The starting design is a 116-residue nanobody that sits against the enamine deaminase RidA from Betaproteobacteria, spanning the target's N-terminal segment and a nearby helix. None of the binders described here has been made or assayed; their structures and binding outcomes are all computed.

Target sequence: MKNVRITVYNHYVRVDQPKSLIFVSGQLARDDDGKMVGVGSMLEQTRQCLRNIEKSLVAAGASLSDVVWTTVYTVDMREFKQIVAAREEFFKDNLPTSTMVEVNHLSEPGLLVEIQAVAAI

Starting design: QLQLVESGGGLVQAGGSLRLSCTASGSMFYAGWFRQGPGKEREFVAYISYTGSSTYYADSVKGRFTISRDNAKNTLYLQMNSLKSEDTAVYYCAAEDIDGDDDDVWGKGTRVTVSS

Co-folded model of the target and the binder:
């Protein structure tokens, strides 16, 4: 019954002669003041990571639709559905490639997820 | 545990329309509709992604049924048009709990009867 697959990433993205590559440092669930948001909520922390990526991309003259590659680091893979749900909210048409892995810790206790991205324009 | 309650079933004449609703006690991840006709095994009807950006339909209902969702209301819908006697079944809502650990959660079903 669950043989229907919903794809939230592409198996590959080909980029021919980009004008620029934009490397977004791993983003954490922090607001503009550096304050942790979404404590205890993988969904809210992933949303915040993605908002921070978008903000960096806009500052660099790009948008989320330009992202070609993401890496997701999480402290709890059992909550992967919350990560996927947030990604689906932010990446709609041009799905990036993706890797998701579990790590023991992020840079501060309470951080649940970190997302690194590369965009091409 | 996520709880699902279907509604909107009833008796309808062939060619008619009916809209099913499934209200969840919490947020649903991926969700879908299944049905079981008299003497038949339960079968897939429609499936929808978290945002609704992806939908899938069984060939037997494609073009006649539309799945949708309203995440603010924790509700899943099935609009059924051009109903046929073959659509007579108990319709079940199924979803994954976005906050839960695991497997599909099922409602108790709502009966749809299509008369000729």
């Amino acid at each position: 019954m669950k043989n229907v697959r919903i794809t939230v990433y592409n198996h590959y993205v080909r980029v021919d002669q980009p004008k620029s590559l934009i490397f977004v440092s791993g983003q954490l669930a922090r607001d503009d003041d550096g304050k942790m948001v979404g404590v205890g909520s993988m969904l809210e922390q992933t949303r915040q990571c993605l908002r921070n990526i978008e903000k960096s991309l806009v500052a660099a003259g790009a948008s989320l639709s330009d992202v070609v590659w993401t890496t997701v680091y999480t402290v709890d893979m059992r909550e992967f559905k919350q990560i996927v749900a947030a990604r689906e909210e932010f990446f709609k048409d041009n799905l990036p490639t993706s890797t998701m892995v579990e790590v023991n810790h992020l840079s501060e206790p309470g951080l649940l997820v970190e997302i690194q991205a590369v965009a091409a324009i | 545990q996520l709880q699902l309650v279907e509604s909107g079933g009833g008796l309808v004449q062939a060619g008619g329309s009916l809209r099913l609703s499934c209200t969840a006690s919490g947020s649903m991840f991926y969700a879908g509709w299944f049905r079981q006709g008299p003497g038949k095994e339960r079968e897939f009807v429609a499936y929808i992604s978290y945002t609704g950006s992806s939908t899938y339909y069984a060939d037997s209902v494609k073009g006649r049924f539309t799945i949708s969702r309203d995440n603010a209301k924790n509700t899943l819908y099935l609009q059924m048009n051009s109903l046929k006697s073959e659509d007579t079944a108990v319709y079940y809502c199924a979803a994954e709990d976005i906050d839960g650990d695991d497997d599909d959660v099922w409602g108790k079903g709502t009966r749809v009867t299509v008369s000729s």

Residues are numbered sequentially along each chain, not by an antibody scheme. On the N-terminal side, binder Tyr30, Tyr47, Ser49 and Tyr56 gather around target Ile6. Binder Phe44, Tyr47 and Tyr56 cover target Val4, and binder Phe34 rests on target Met1.

Along the helix, binder Phe29 lies against target Lys81, Val84 and Ala85. Target Glu88 makes hydrogen bonds with binder Ser49, Thr51, Ser53 and the backbone of Tyr50. The binder's CDR3 loop holds target Lys81 through the backbone of Asp97 and Gly100, while its Ile98 and Asp99 meet target Gln82. Each variant is built on the best design so far, called the parent, and is judged against it.

The predicted outcome of Y30W/S53F/S54R/D99Y is a gain in binding to the target. Binder Phe53 gives up the serine's hydrogen bond to target Glu88 and lies against target Lys92 and Asp93, while binder Arg54 reaches the backbone of that lysine. Binder Tyr99 trades a hydrogen bond to target Gln82 for packing, and binder Trp30 stays on target Ile6. Extending the interface onto the loop beyond the helix plausibly helps, though no single mutation can be credited. All four are carried forward.

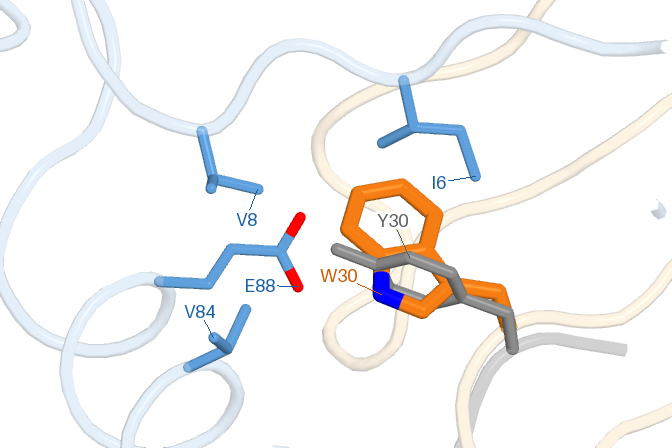
Y30W beside target Ile6, Val8, Val84 and Glu88, with the old side chain in gray, the new one in orange and target residues in blue. These views use one predicted model apiece and draw its polar contacts as dashes; the description keeps to bonds found in a majority of the models.

The G100W substitution sharply reduces predicted affinity. The backbone of binder Gly100 hydrogen-bonds to target Lys81, whereas the tryptophan hardly reaches that residue. Binder Asp102 also leaves target Phe80, and a new salt bridge from binder Glu96 to target Lys81 does not compensate. Glycine probably permits a loop shape that a bulky residue cannot adopt, and it stays.

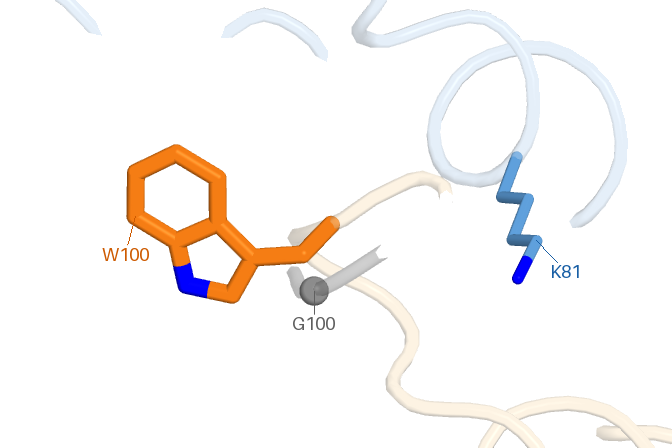
G100W with target Lys81.

Should S49K be made, recognition of the target is expected to deteriorate. Binder Ser49 hydrogen-bonds to target Glu88; the lysine instead lies along target Ile6 and Glu88 and bonds to the backbone of Thr7, forming no salt bridge. Binder Trp30 gains a hydrogen bond to the glutamate, but binder Thr51 loses one, and binder Arg54 releases target Lys92. The long side chain seems to displace its neighbors, and the parent is kept.

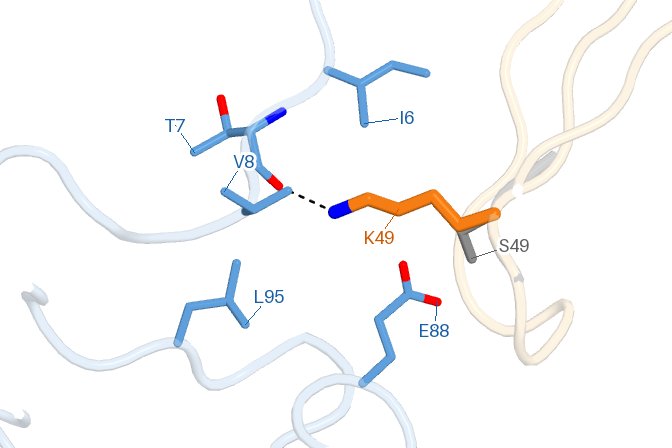
S49K among target Ile6, Thr7, Val8, Glu88 and Leu95.

In comparison to the parent, the binder carrying D97K shows a loss of modelled affinity. Position 97 keeps its backbone hydrogen bond to target Lys81, but binder Gly100 and Asp101 lose theirs. Gains elsewhere, including binder Trp106 against target Met1, are not enough. The aspartate may help shape the loop that cradles the target lysine, so reversing its charge could act indirectly. The mutation is dropped.

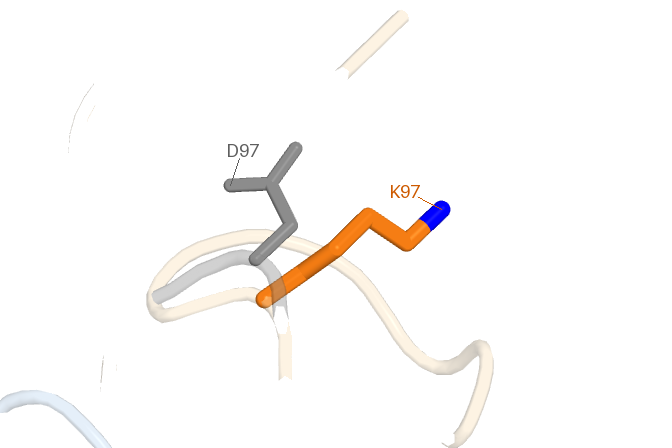
D97K, with no target residue near enough to be drawn.

Versus the parent, S49K/R54E/D97T/Y99F is predicted to bind far worse. Binder Lys49 repeats its earlier contacts, while binder Glu54 loses the arginine's bond to the backbone of target Lys92 and only grazes target Asp93, a like charge. Binder Thr97 and Phe99 preserve their predecessors' contacts, yet binder Ile98 and Gly100 let go of target Lys81. S49K is already unfavorable alone, and the charge reversal at 54 plausibly adds to the cost. None of the four is retained.

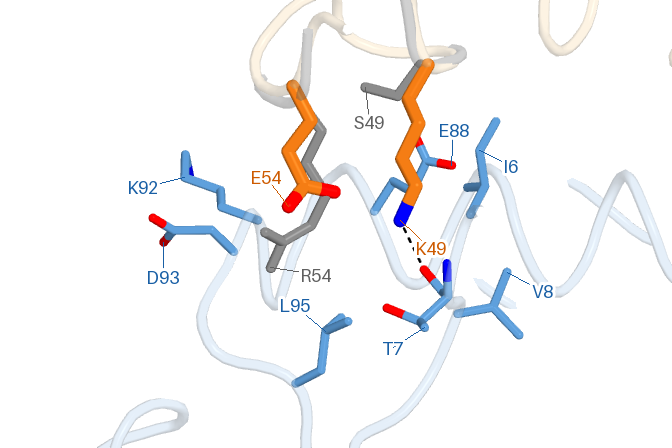
S49K and R54E with target Ile6, Thr7, Glu88, Lys92 and Asp93.

F29Y/W30L/G32M/Y99N, when placed in the parent, shifts computed binding very unfavorably. The variant has no reliable placement on the target, so only the old contacts can be read. Binder Phe29 sits on the helix, Trp30 on target Ile6 and Tyr99 on target Gln82. Altering three aromatic contacts while enlarging a glycine may be too much at once, and the set is discarded.

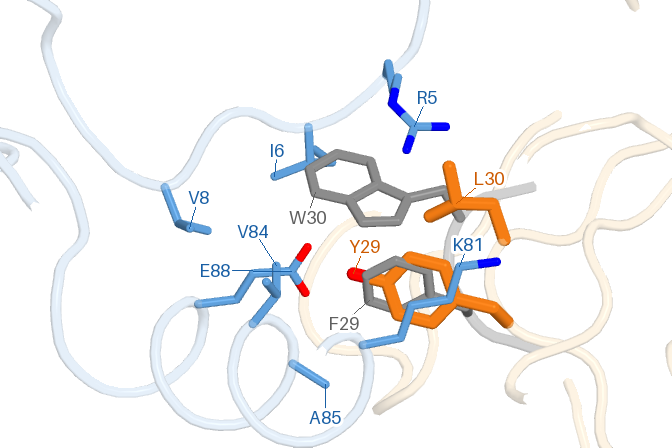
F29Y and W30L with target Ile6, Lys81, Val84, Ala85 and Glu88.

The computed outcome of A31F/G32W/E96V is a large loss of binding, again without a dependable pose. In the parent, all three binder residues merely brush target Met1, and Glu96 also skims target Lys81, so lost contacts explain little. Two large rings in place of very small residues may disturb the binder's own packing. The parent stands.

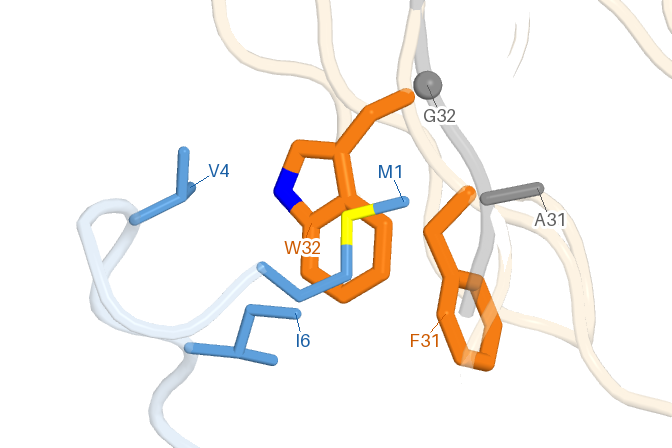
G32W and A31F, laid onto the parent's pose, near target Met1, Val4 and Ile6.

The E96W substitution greatly reduces predicted affinity and leaves the binding position uncertain. Binder Glu96 has only glancing contact with target Met1 and Lys81, which does not account for so large an effect. There may be no room for an indole here, or the negative charge near the target lysine may be useful. The glutamate is retained.

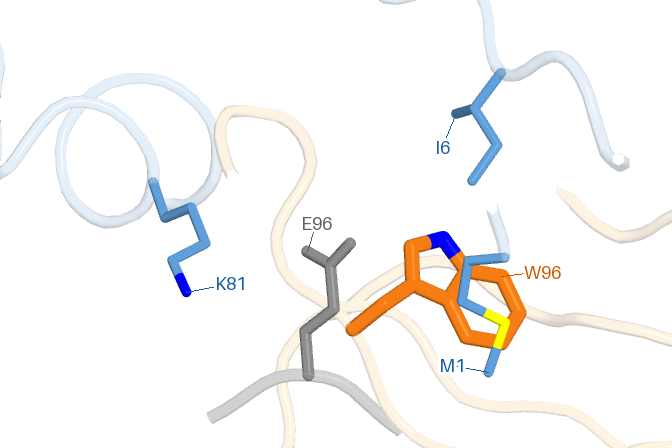
E96W, laid onto the parent's pose, near target Met1, Ile6 and Lys81.

Should W30Y/T51Q/D102F be made, recognition is predicted to deteriorate severely. No trustworthy pose emerges. In the parent, binder Thr51 packs against target Glu88 and Glu89 and hydrogen-bonds to the former, while binder Asp102 touches target Phe80. Since tyrosine at 30 is compatible with the starting pose, suspicion falls more on the other two mutations, although neither is isolated. The variant is set aside.

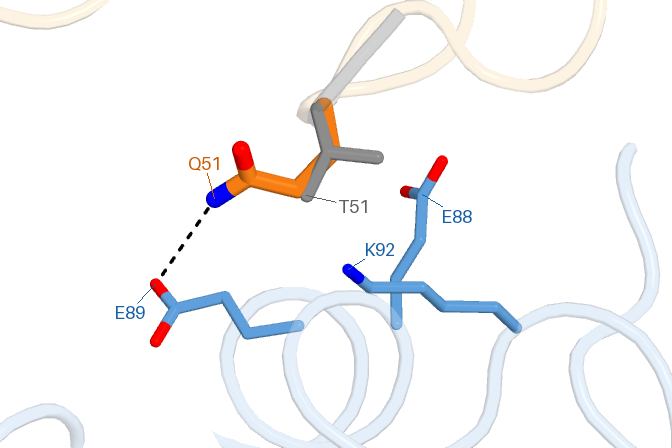
T51Q beside target Glu88, Glu89 and Lys92.

In comparison to the parent, the binder carrying D97E shows a loss of predicted affinity. The charge and the backbone bond to target Lys81 both survive, but binder Ile98 no longer packs against that lysine. Because one extra methylene is unfavorable, as a charge reversal is, the loop probably depends on the geometry of aspartate and not simply on its charge. Binder Asp97 stays.

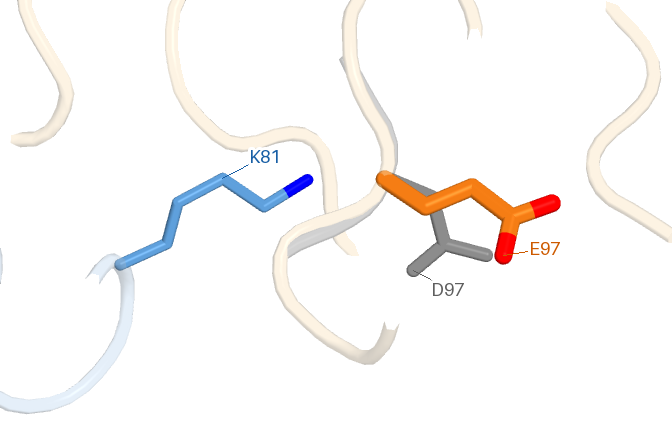
D97E with target Lys81.

Versus the parent, S49G is predicted to bind better. Glycine gives up the serine's hydrogen bond to target Glu88 and scarcely contacts the target, and binder Thr51 loses its bonds to that glutamate too. In exchange, binder Trp30 hydrogen-bonds to target Glu88 and binder Arg54 settles against target Ile6. Removing the side chain appears to let these larger neighbors fit more closely. The tryptophan's bond is unlikely to be the whole reason, since it also forms with S49K and D97K. This variant becomes the parent.

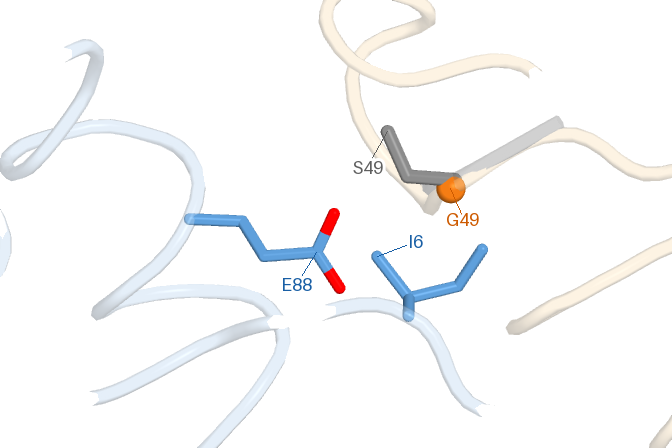
S49G beside target Ile6 and Glu88.

G49I/R54N/I98R/Y99I, when placed in the new parent, shifts modelled binding strongly for the worse, with no credible pose. Isoleucine refills the space at 49, and asparagine is probably too short to replace binder Arg54, which spans target Ile6 and the backbones of Thr7 and Lys92. Binder Arg98 would also bring a positive charge next to target Lys81. Any of these could contribute, and all four mutations are dropped.

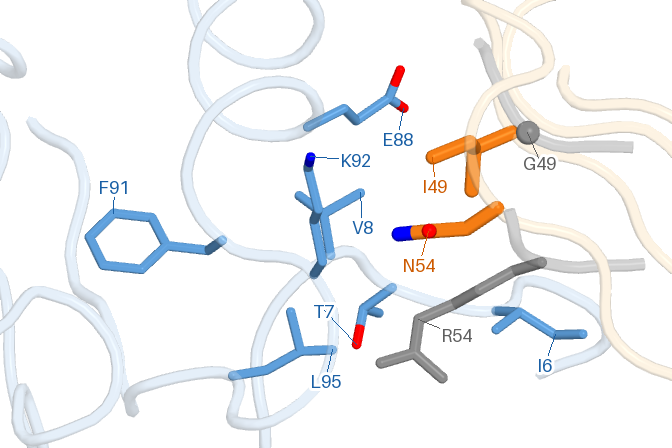
R54N and G49I among target Ile6, Thr7, Glu88, Lys92 and Leu95.

The predicted outcome of M28I is no real change in binding. Neither methionine nor isoleucine at this binder position makes lasting contact with the target, even though the adjacent Phe29 lies on the helix. An exchange of hydrophobic side chains off the interface seems to matter little, and the parent remains as it is.

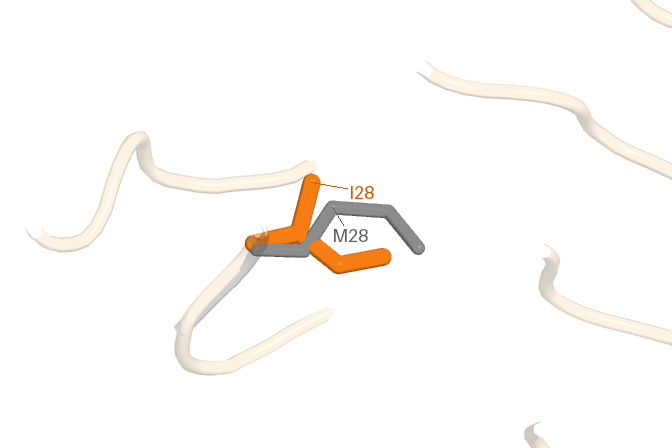
M28I, with no target residue close enough to be shown.

The combined substitution T51H/F53W/Y56E/I98S steeply reduces expected affinity, and the variant cannot be placed with confidence. In the parent, binder Tyr56 covers target Ile6 and hydrogen-bonds to target Thr7, so glutamate would put a charge against a hydrophobic patch. Serine at 98 offers less surface to target Lys81 and Gln82, while the larger rings at 51 and 53 may crowd the end of the helix. The causes cannot be separated, and nothing is carried forward.

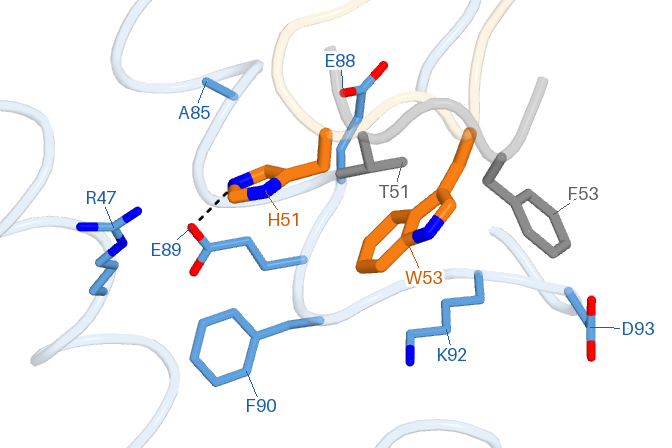
T51H and F53W near target Glu88, Glu89, Lys92 and Asp93.

Should F29Y/I48L/Y56L/D102G be made, recognition is expected to deteriorate greatly. The binder moves to a different pose. Its Tyr29 keeps target Lys81 but loses Val84 and Ala85, and its Leu56 rests on target Val4 instead of Ile6 and Thr7. Binder Gly102 gives up target Phe80, while position 48 has little contact either way. Binder Thr51 finds target Leu43, but binder Trp30 and Tyr50 lose their bonds to target Glu88. A hydroxyl at 29 may suit the nonpolar helix face poorly, though it is never tried alone. The parent is kept.

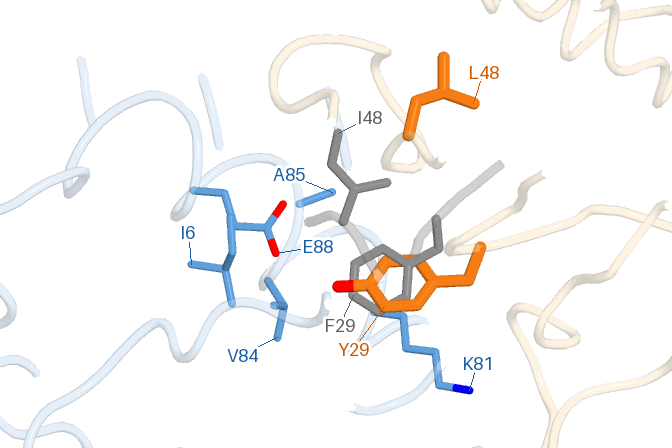
F29Y and I48L with target Ile6, Lys81, Val84, Ala85 and Glu88.

In comparison to the parent, the binder carrying M28I/Y47I/I98L shows a gain in predicted affinity. Binder Ile47 covers target Val4 and Ile6 as the tyrosine does, and binder Leu98 keeps target Lys81 and Gln82. The added contact is binder Glu96 against target Met1, so the contacts explain the gain only in part. With M28I neutral alone, a better aliphatic fit at 47, 98 or both is the likelier cause. All three mutations enter the parent.

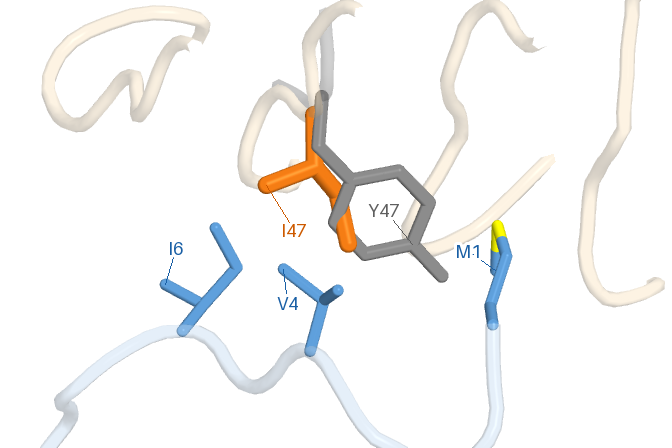
Y47I beside target Met1, Val4 and Ile6.

Versus this parent, W30Y/G49S/F53S/D104P is modelled to bind worse. Three of the mutations restore starting residues, and the hydrogen bonds from binder Ser49, Thr51 and Ser53 to target Glu88 return. Lost are the bond from binder Trp30 to that glutamate, the packing of binder Phe53 on target Lys92 and Asp93, and the bond from binder Arg54 to the lysine's backbone. Proline also removes the hold of binder Asp104 on target Met1. The restored polar network apparently cannot repay these losses, and the variant is not adopted.

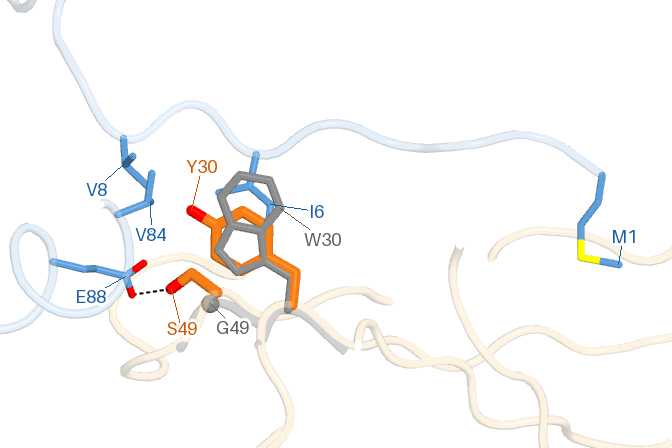
W30Y and G49S with target Met1, Ile6, Val8, Val84 and Glu88.

W30R/I47Y/G49S/F53S, when placed in the parent, shifts predicted binding very unfavorably. Binder Arg30 abandons target Ile6 and Glu88 and only grazes Met1, so its charge finds no acidic partner on the target. Binder Ser53 loses target Lys92 and Asp93, and binder Arg54 comes away from target Ile6 and Lys92. Binder Tyr47 adds contact with target Met1, and binder Ser49 and Thr51 bond to the glutamate again, without rescuing the variant. The steeper fall than in the preceding variant suggests that an aromatic ring at 30 matters, though the two also differ at 47 and 104. The parent is unchanged.

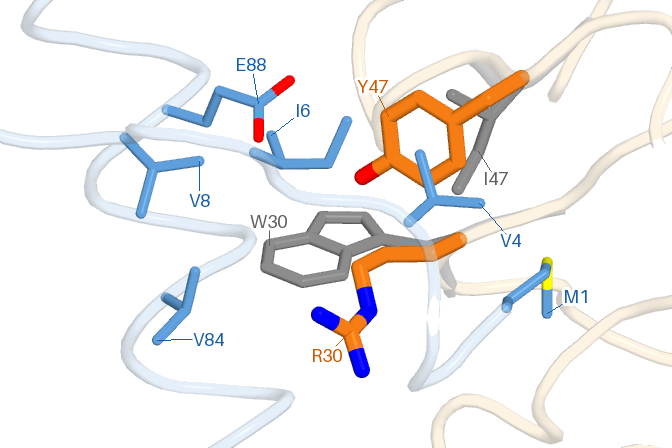
I47Y and W30R with target Met1, Val4, Ile6, Val84 and Glu88.

The best design overall carries M28I/Y30W/Y47I/S49G/S53F/S54R/I98L/D99Y. It is predicted to bind far better than the starting design, and its interface is modelled with confidence.

Final design: QLQLVESGGGLVQAGGSLRLSCTASGSIFWAGWFRQGPGKEREFVAIIGYTGFRTYYADSVKGRFTISRDNAKNTLYLQMNSLKSEDTAVYYCAAEDLYGDDDDVWGKGTRVTVSS

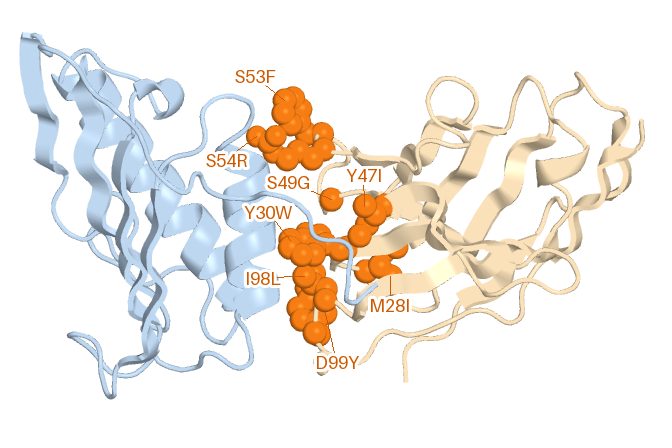
The whole final complex, with the target in pale blue, the binder in pale orange and the side chains that differ from the start as orange spheres.

On this target, the predictions favor a binder that covers the N-terminal Met1, Val4 and Ile6 with hydrophobic side chains. Binder Trp30, Phe34, Phe44, Ile47 and Tyr56 do this, with the tryptophan also bonding to target Glu88 and the tyrosine to target Thr7. Along the helix and the loop after it, the favored arrangement has phenylalanine at binder position 29, a compact threonine at 51, an aromatic ring at 53 and a long hydrogen-bond donor such as arginine at 54, with glycine at 49 leaving room. Around target Lys81 and Gln82, it has a binder loop that keeps Glu96, Asp97 and Gly100, offers its backbone to the lysine, and packs through an aliphatic residue at 98 and an aromatic one at 99.

The preferences at binder positions 49, 96, 97 and 100 rest on single mutations and are the firmest; the others come from combined changes or from contacts alone. The predictions disfavor a long side chain at 49, tryptophan at 96 or 100, and even a conservative replacement of Asp97. Less certainly, they disfavor large residues at 31 and 32, arginine at 30, and acidic residues at 54 or 56. They also give no reason to collect hydrogen bonds to target Glu88 at the expense of the packing around it.